# Substitutions in a minibinder against YdeP

The surface of YdeP that this binder covers is mostly helical, with a stretch of aliphatic and aromatic side chains bordered by charged ones. The binder lays two helices, joined by a loop, across it.

Target sequence: MEVEHKKRLITYNDKSFSCTTSIAMEFIGGKWKSVILIYLTSGKKRYNELYKLISTITERTLSLQLKQLEKDGLITRRVYTKKPPLKVEYALTPFGETLSPVLHAIAEWGQVVAKEKGEIIE

Starting binder: SSEQPMRAFQIMMEIFMGFLQMIIDEAKKPGGMSPKLAMKPAQKLVKAFQKMMKRFMKMAEKEMKQ

Modelled complex:
Amino acid sequence: MEVEHKKRLITYNDKSFSCTTSIAMEFIGGKWKSVILIYLTSGKKRYNELYKLISTITERTLSLQLKQLEKDGLITRRVYTKKPPLKVEYALTPFGETLSPVLHAIAEWGQVVAKEKGEIIE
Amino acid sequence: SSEQPMRAFQIMMEIFMGFLQMIIDEAKKPGGMSPKLAMKPAQKLVKAFQKMMKRFMKMAEKEMKQ
């Protein structure tokens, strides 16, 4: 199978990854988990709320990040409706809430950079 | 299960170290944030990590006792 895969994608749990990409690289290279978690520190959010708040994210990426955060025990997913169209809400778990001091420090750093450099970092 | 707290801790460490490294990298860039300007956010991040660790350890201990 593998090949050698030089630039091949491998699907796992409805996610696509390069077989040469480590979890650490995705974690380091992707800011989306931190951004999602920061927005959830202010309370539970629906999928569409998160999608609108994170204006540069694609739906595929948002779904993937949320699924990984849920699997890793940092957020919960709550379904309001039993029948389509399903309405879904996300919130921090108790473990996810222990990240709040670090998440707030990250947000503060973004404000400092924006003030000094004119960039937004969250 | 003891696996859940360990996995959550690993993710927390990766987030903290990644962002700390990002602050350091910005301070080293030509035209980036000066080291003096980066010092205060870095100190706040370390303090926040200490607070996070206290809360995490308390939560993890509770989860293990079930």
């Amino acid at each position: 199978m593998e090949v050698e895969h030089k630039k091949r994608l491998i699907t796992y749990n409805d996610k696509s990854f390069s077989c040469t990409t480590s979890i650490a690289m995705e974690f380091i290279g992707g800011k989306w988990k931190s951004v999602i978690l920061i927005y959830l520190t202010s309370g539970k959010k629906r999928y569409n709320e998160l999608y609108k708040l994170i204006s540069t994210i694609t739906e595929r990426t948002l779904s993937l990040q949320l699924k990984q955060l849920e699997k890793d025990g940092l957020i919960t997913r709550r379904v309001y409706t039993k029948k389509p169209p399903l309405k879904v809400e996300y919130a921090l778990t108790p473990f996810g809430e222990t990240l709040s001091p670090v998440l707030h420090a990250i947000a503060e750093w973004g404000q400092v950079v924006a003030k000094e450099k004119g960039e937004i970092i969250e | 299960s003891s696996e859940q707290p360990m996995r959550a801790f690993q993710i927390m460490m990766e987030i903290f170290m990644g962002f700390l490294q990002m602050i350091i990298d910005e301070a080293k860039k030509p035209g980036g944030m000066s080291p003096k300007l980066a010092m205060k956010p870095a100190q706040k991040l370390v303090k926040a990590f200490q607070k996070m660790m206290k809360r995490f350890m308390k939560m993890a201990e509770k989860e293990m006792k079930q």

All structures and changes in binding described here are computed, not measured. Each design makes substitutions in the parent, meaning the best binder so far, and is compared with it.

## Design 1

Q: Do Arg7 to Tyr and Phe19 to Tyr together impair binding?

A: Yes, predicted binding is impaired. In the parent's first helix, Arg7 forms a salt bridge with target Asp72, and Phe19 rests against target Ile106 and Trp109. The variant cannot be placed reliably, so blaming the lost charge or the added hydroxyl at position 19 is conjecture.

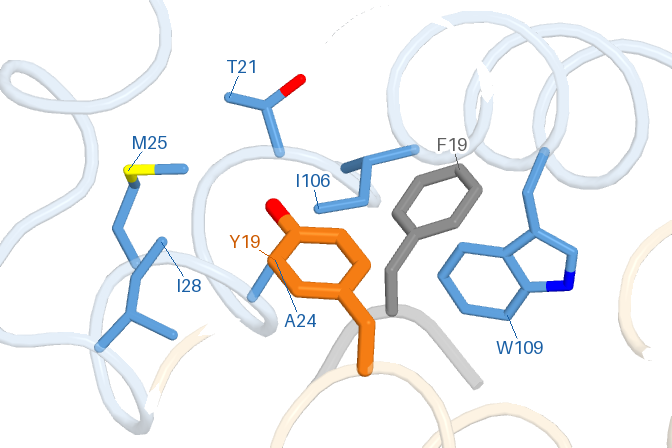
Phe19 to Tyr, with the old side chain gray, the new one orange and target residues, including Ile106 and Trp109, blue. These views use one predicted model apiece and draw its polar contacts as dashes; the discussion ignores those that don't recur across predictions.

## Design 2

Q: Claim: a variant with Lys51 to Glu and Glu63 to Trp binds about as well as the parent. True or false?

A: False; it is predicted to bind far better and becomes the parent. Both second-helix positions keep their target partners, Pro101 for 51 and Phe95 for 63. Tryptophan plausibly suits the phenyl ring better than a carboxylate does, though neither substitution is tested alone. Binder Glu26 also gains a salt bridge with target Lys117.

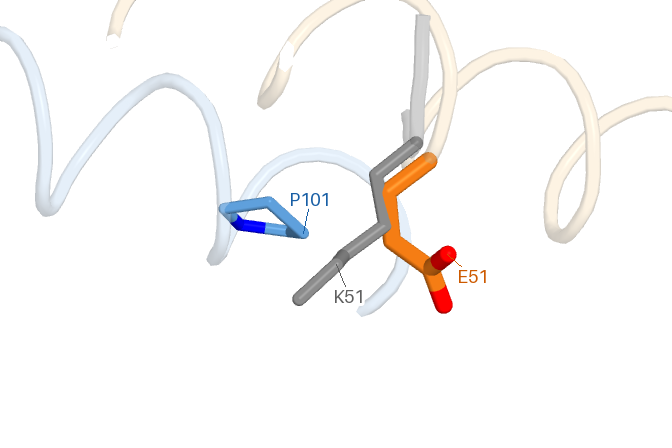
Lys51 to Glu beside target Pro101.

## Design 3

Q: True or false: Ala8 to Asn with Pro41 to Ile would boost affinity.

A: False; predicted affinity falls sharply. Ala8 only grazes the target, whereas Asn8 presses a polar amide against target Phe95, possibly a poor match. In the second helix, Ile41 keeps proline's contact with target Trp109. Binder Ile11 loses target Leu74, and either substitution could be responsible.

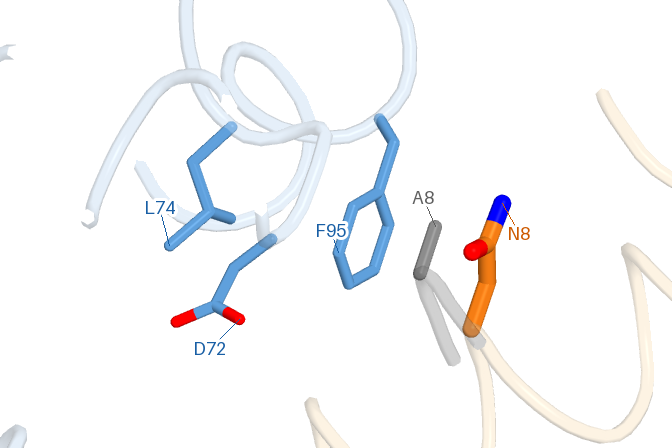
Ala8 to Asn near target Asp72, Leu74 and Phe95.

## Design 4

Q: How would you characterise the effect of Met59 to Val?

A: Favourable: modelled binding improves, and Val59 is carried forward. This second-helix position keeps target Pro94 and Phe95 and adds Thr98, while binder Ala8 settles against Phe95 too. A compact, branched side chain may let the helices sit more snugly.

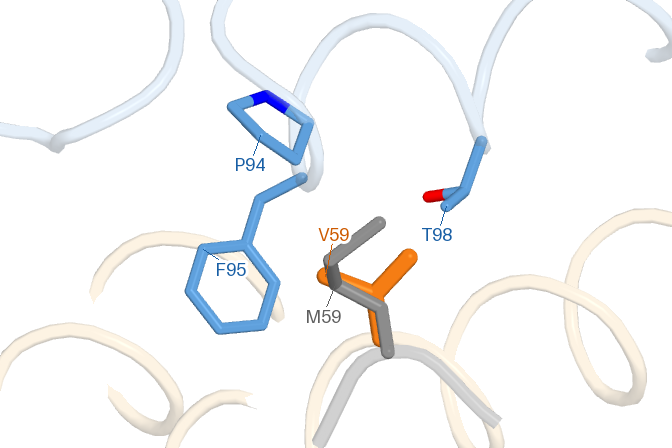
Met59 to Val beside target Pro94, Phe95 and Thr98.

## Design 5

Q: Suppose Val59 to Phe were present. Would this be a poorer binder?

A: Yes, a far poorer one by prediction. Valine nestles against target Pro94, Phe95 and Thr98, but the variant yields no trustworthy bound structure. A rigid ring may be too bulky where valine and flexible methionine both fit.

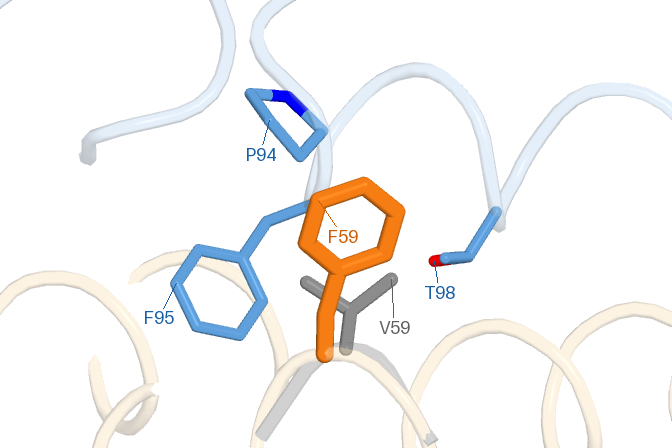
Val59 to Phe, overlaid on the parent's pose, with target Pro94, Phe95 and Thr98.

## Design 6

Q: Can I order Gly18 to Arg with Phe19 to Ile without worrying about losing binding?

A: No, binding is expected to drop steeply. Neither residue at 18 holds a lasting target contact. Phe19 reaches target Ile28, Ala105, Ile106 and Trp109 in this parent, while isoleucine retains only Ile106. That loss may contribute, although a cost from arginine cannot be excluded.

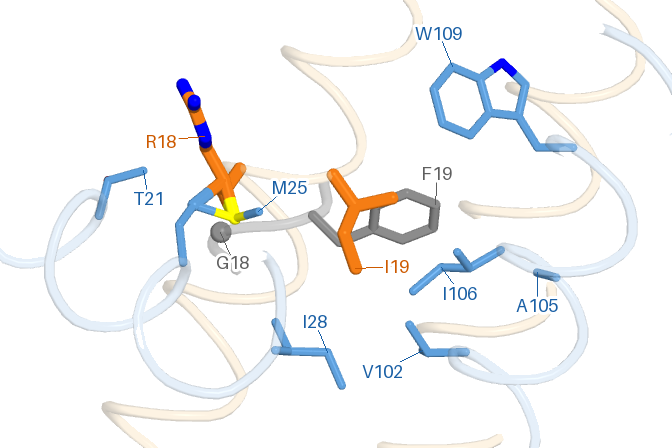
Phe19 to Ile and Gly18 to Arg, with target Ile28, Ala105, Ile106 and Trp109.

## Design 7

Q: Does combining Arg7 to Gln with Phe19 to Met impair binding?

A: Yes, computed binding is weaker. Arg7 lies against target Asp72, whereas the shorter, neutral glutamine merely brushes it and Lys71. Of the phenyl ring's target partners, Met19 keeps only Ile106. Either loss could matter.

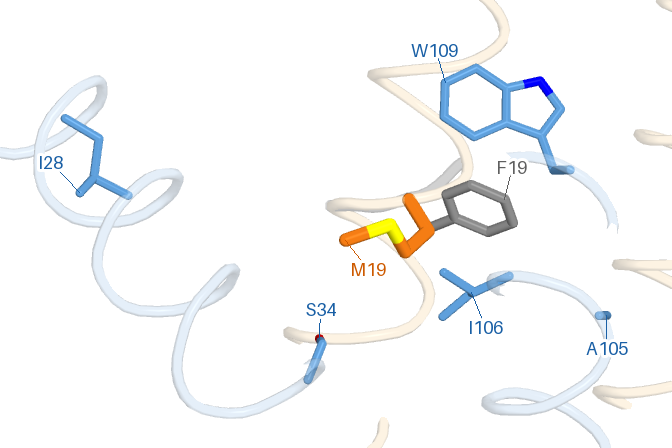
Phe19 to Met near target Ile28, Ile106 and Trp109.

## Design 8

Q: Claim: Phe19 to Ile with Lys29 to Tyr leaves binding about equal. True or false?

A: False; the variant is predicted to bind far worse. Tyr29, in the binder's loop, removes a positive charge near target Lys117 but finds no stable partner. Ile19 gives up the ring's contacts and only skims target Val102, and the binder shifts. Any relief of repulsion seems outweighed.

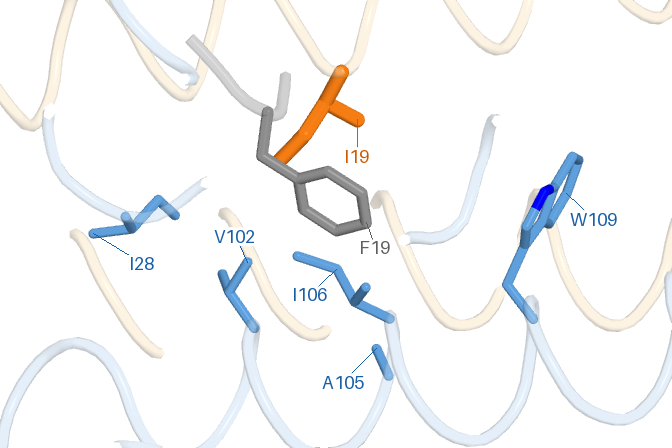
Phe19 to Ile with target Val102, Ile106 and Trp109.

## Design 9

Q: True or false: Met12 to Tyr would raise affinity.

A: False; modelled affinity goes down markedly. From the first helix, Met12 fits among target Leu74, Thr98 and Leu99. Tyrosine hydrogen-bonds to target Thr98 and the Phe95 backbone but loses Leu74, and binder Glu26 loses its salt bridge. The new bonds apparently cannot replace a flexible, nonpolar fit.

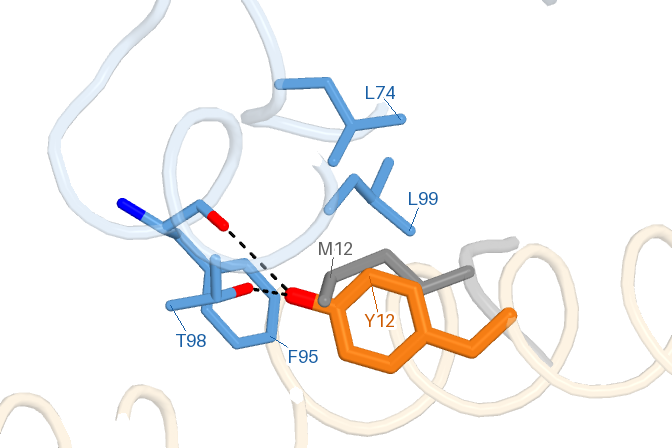
Met12 to Tyr among target Leu74, Phe95, Thr98 and Leu99.

## Design 10

Q: What is the effect of Met22 to Ala on binding?

A: Neutral: predicted binding is essentially unaltered, and the parent stays. Met22, in the first helix, touches target Phe27, Ile28 and Trp109; alanine keeps only Phe27. The salt bridge from binder Glu26 to target Lys117 also goes, suggesting that these contacts add little overall.

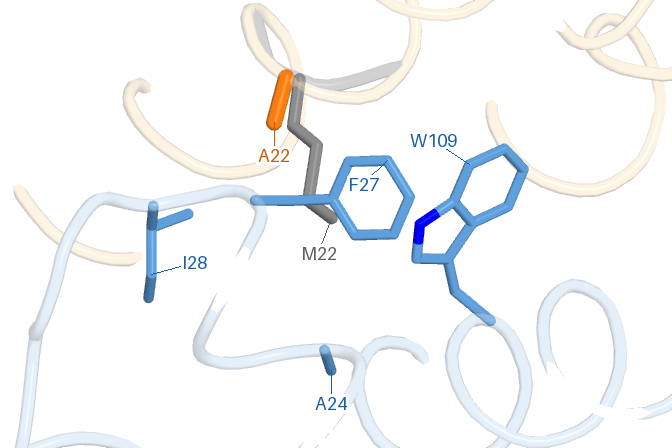
Met22 to Ala near target Phe27, Ile28 and Trp109.

## Design 11

Q: Suppose Lys44 to Arg and Phe56 to Leu were present. Would binding be poorer?

A: Yes, much poorer in the prediction. On the second helix, Arg44 preserves the salt bridge to target Glu108 but not lysine's packing against it. Leu56 still meets target Phe95 and Thr98, though without a ring to pair with the former. These modest contact changes do not fully explain so large a drop.

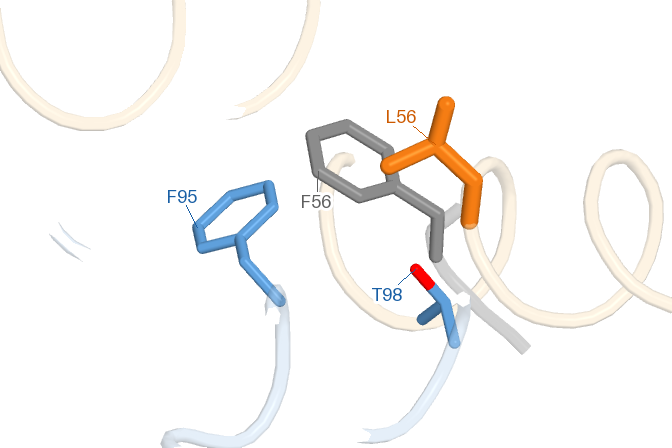
Phe56 to Leu beside target Phe95 and Thr98.

## Design 12

Q: Can I order Phe19 to Leu alone without risking binding?

A: No, binding is predicted to drop. Leucine holds target Ile106 and Trp109 but no longer reaches Ile28 or Ala105. With no other substitution to compensate, that reduced hydrophobic coverage may account for the decline.

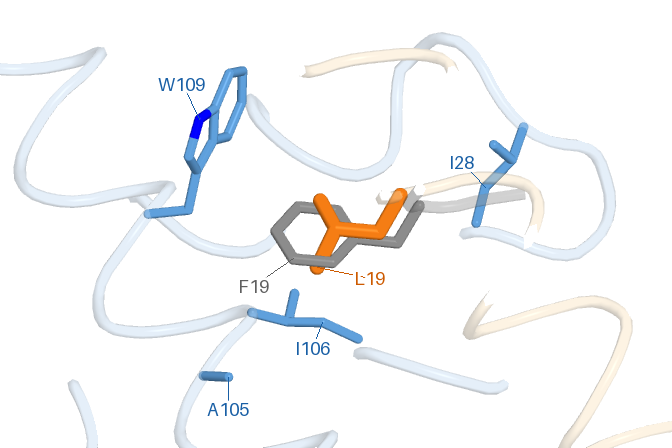
Phe19 to Leu with target Ile28, Ala105, Ile106 and Trp109.

## Design 13

Q: Do Ile11 to Thr and Phe19 to Ala impair binding?

A: No, they improve predicted binding, and both pass into the parent. In the first helix, Thr11 keeps isoleucine's contacts with target Asp72 and Leu74 and adds a hydrogen bond to Asp72. Ala19 retains only target Ile106, but binder Ile15 now reaches target Leu99. The hydrogen bond may outweigh the missing ring, or alanine may let the helix settle differently; the pair does not separate these explanations.

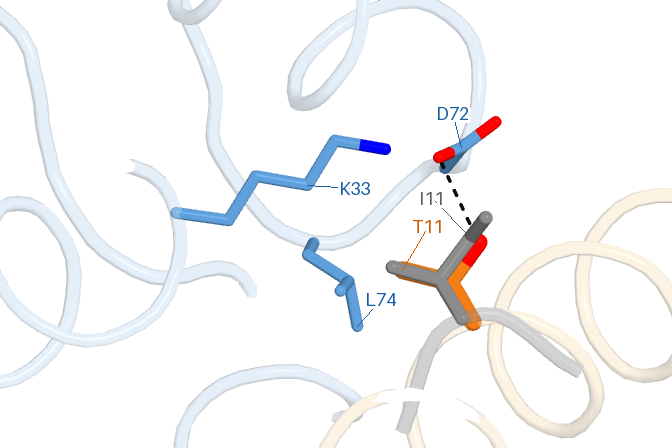
Ile11 to Thr near target Lys33, Asp72 and Leu74.

## Design 14

Q: Claim: the Ile15 to Phe variant and the parent bind about equally. True or false?

A: False; modelled binding is far worse. The ring keeps target Leu99 and adds Lys33, Ser34 and Leu37. However, binder Thr11 loses packing against target Asp72, and binder Met12 against target Thr98. The extra bulk probably displaces these first-helix neighbours.

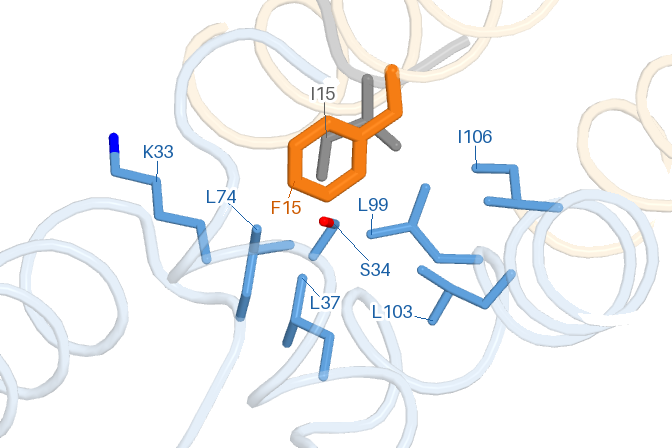
Ile15 to Phe among target Lys33, Ser34, Leu37 and Leu99.

## Design 15

Q: True or false: Pro41 to Met would boost affinity.

A: False; computed affinity stays about level, and Pro41 is retained. Methionine extends proline's contact with target Trp109 to Glu108 and Val112. Covering more surface here brings no evident benefit.

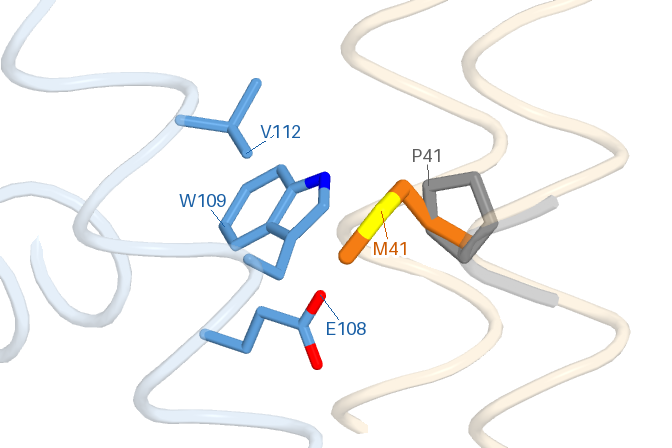
Pro41 to Met beside target Glu108, Trp109 and Val112.

## Design 16

Q: How would you characterise Thr11 to Tyr combined with Ala60 to Trp?

A: Unfavourable: predicted binding suffers greatly. Tyr11 trades the hydrogen bond to target Asp72 for bonds to Ser34, and lies against target Lys33, Leu37, Leu74 and Leu99. Binder Ala8 loses its backbone bond to target Asp72, and binder Met12 loses packing. Position 60, in the second helix, hardly reaches target Phe95 with either side chain. Crowding at 11 is a plausible cause, though it is not isolated.

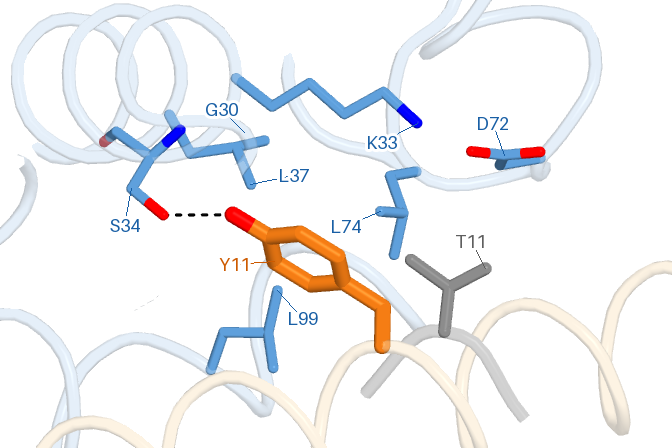
Thr11 to Tyr with target Ser34, Leu37, Asp72 and Leu74.

## The final binder and what YdeP wants

Design 13 is the best overall and is predicted to bind far better than the start. It carries Ile11 to Thr, Phe19 to Ala, Lys51 to Glu, Met59 to Val and Glu63 to Trp.

Final sequence: SSEQPMRAFQTMMEIFMGALQMIIDEAKKPGGMSPKLAMKPAQKLVKAFQEMMKRFMKVAEKWMKQ

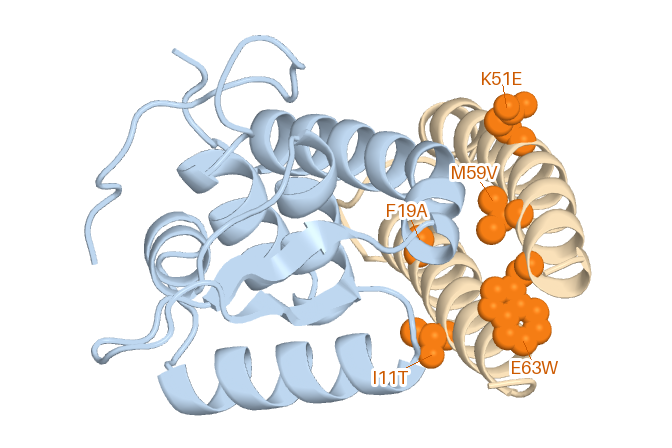
The final complex, with the target pale blue, the binder pale orange and side chains that differ from the start as orange spheres.

The predictions favor close nonpolar packing around target Phe95, Thr98 and Leu99, supplied by flexible Met12, aliphatic Ile15 and compact Val59 on the binder. They also favor aromatic residues at 56 and 63 and glutamate at 51, although that evidence comes from paired substitutions.

Around this core, the favored binder offers polar partners: Arg7 and Thr11 for target Asp72, and Lys44 for target Glu108. It keeps position 8 small. At binder position 19, phenylalanine is preferred to leucine, yet alanine serves alongside Thr11. Positions 22 and 41 tolerate alanine and methionine respectively.

The predictions argue against aromatic rings at binder positions 12, 15 and 59, and probably 11. At 11, 12 and 15, those rings make new contacts while existing ones are lost, so preserving the fit appears to matter more than adding surface.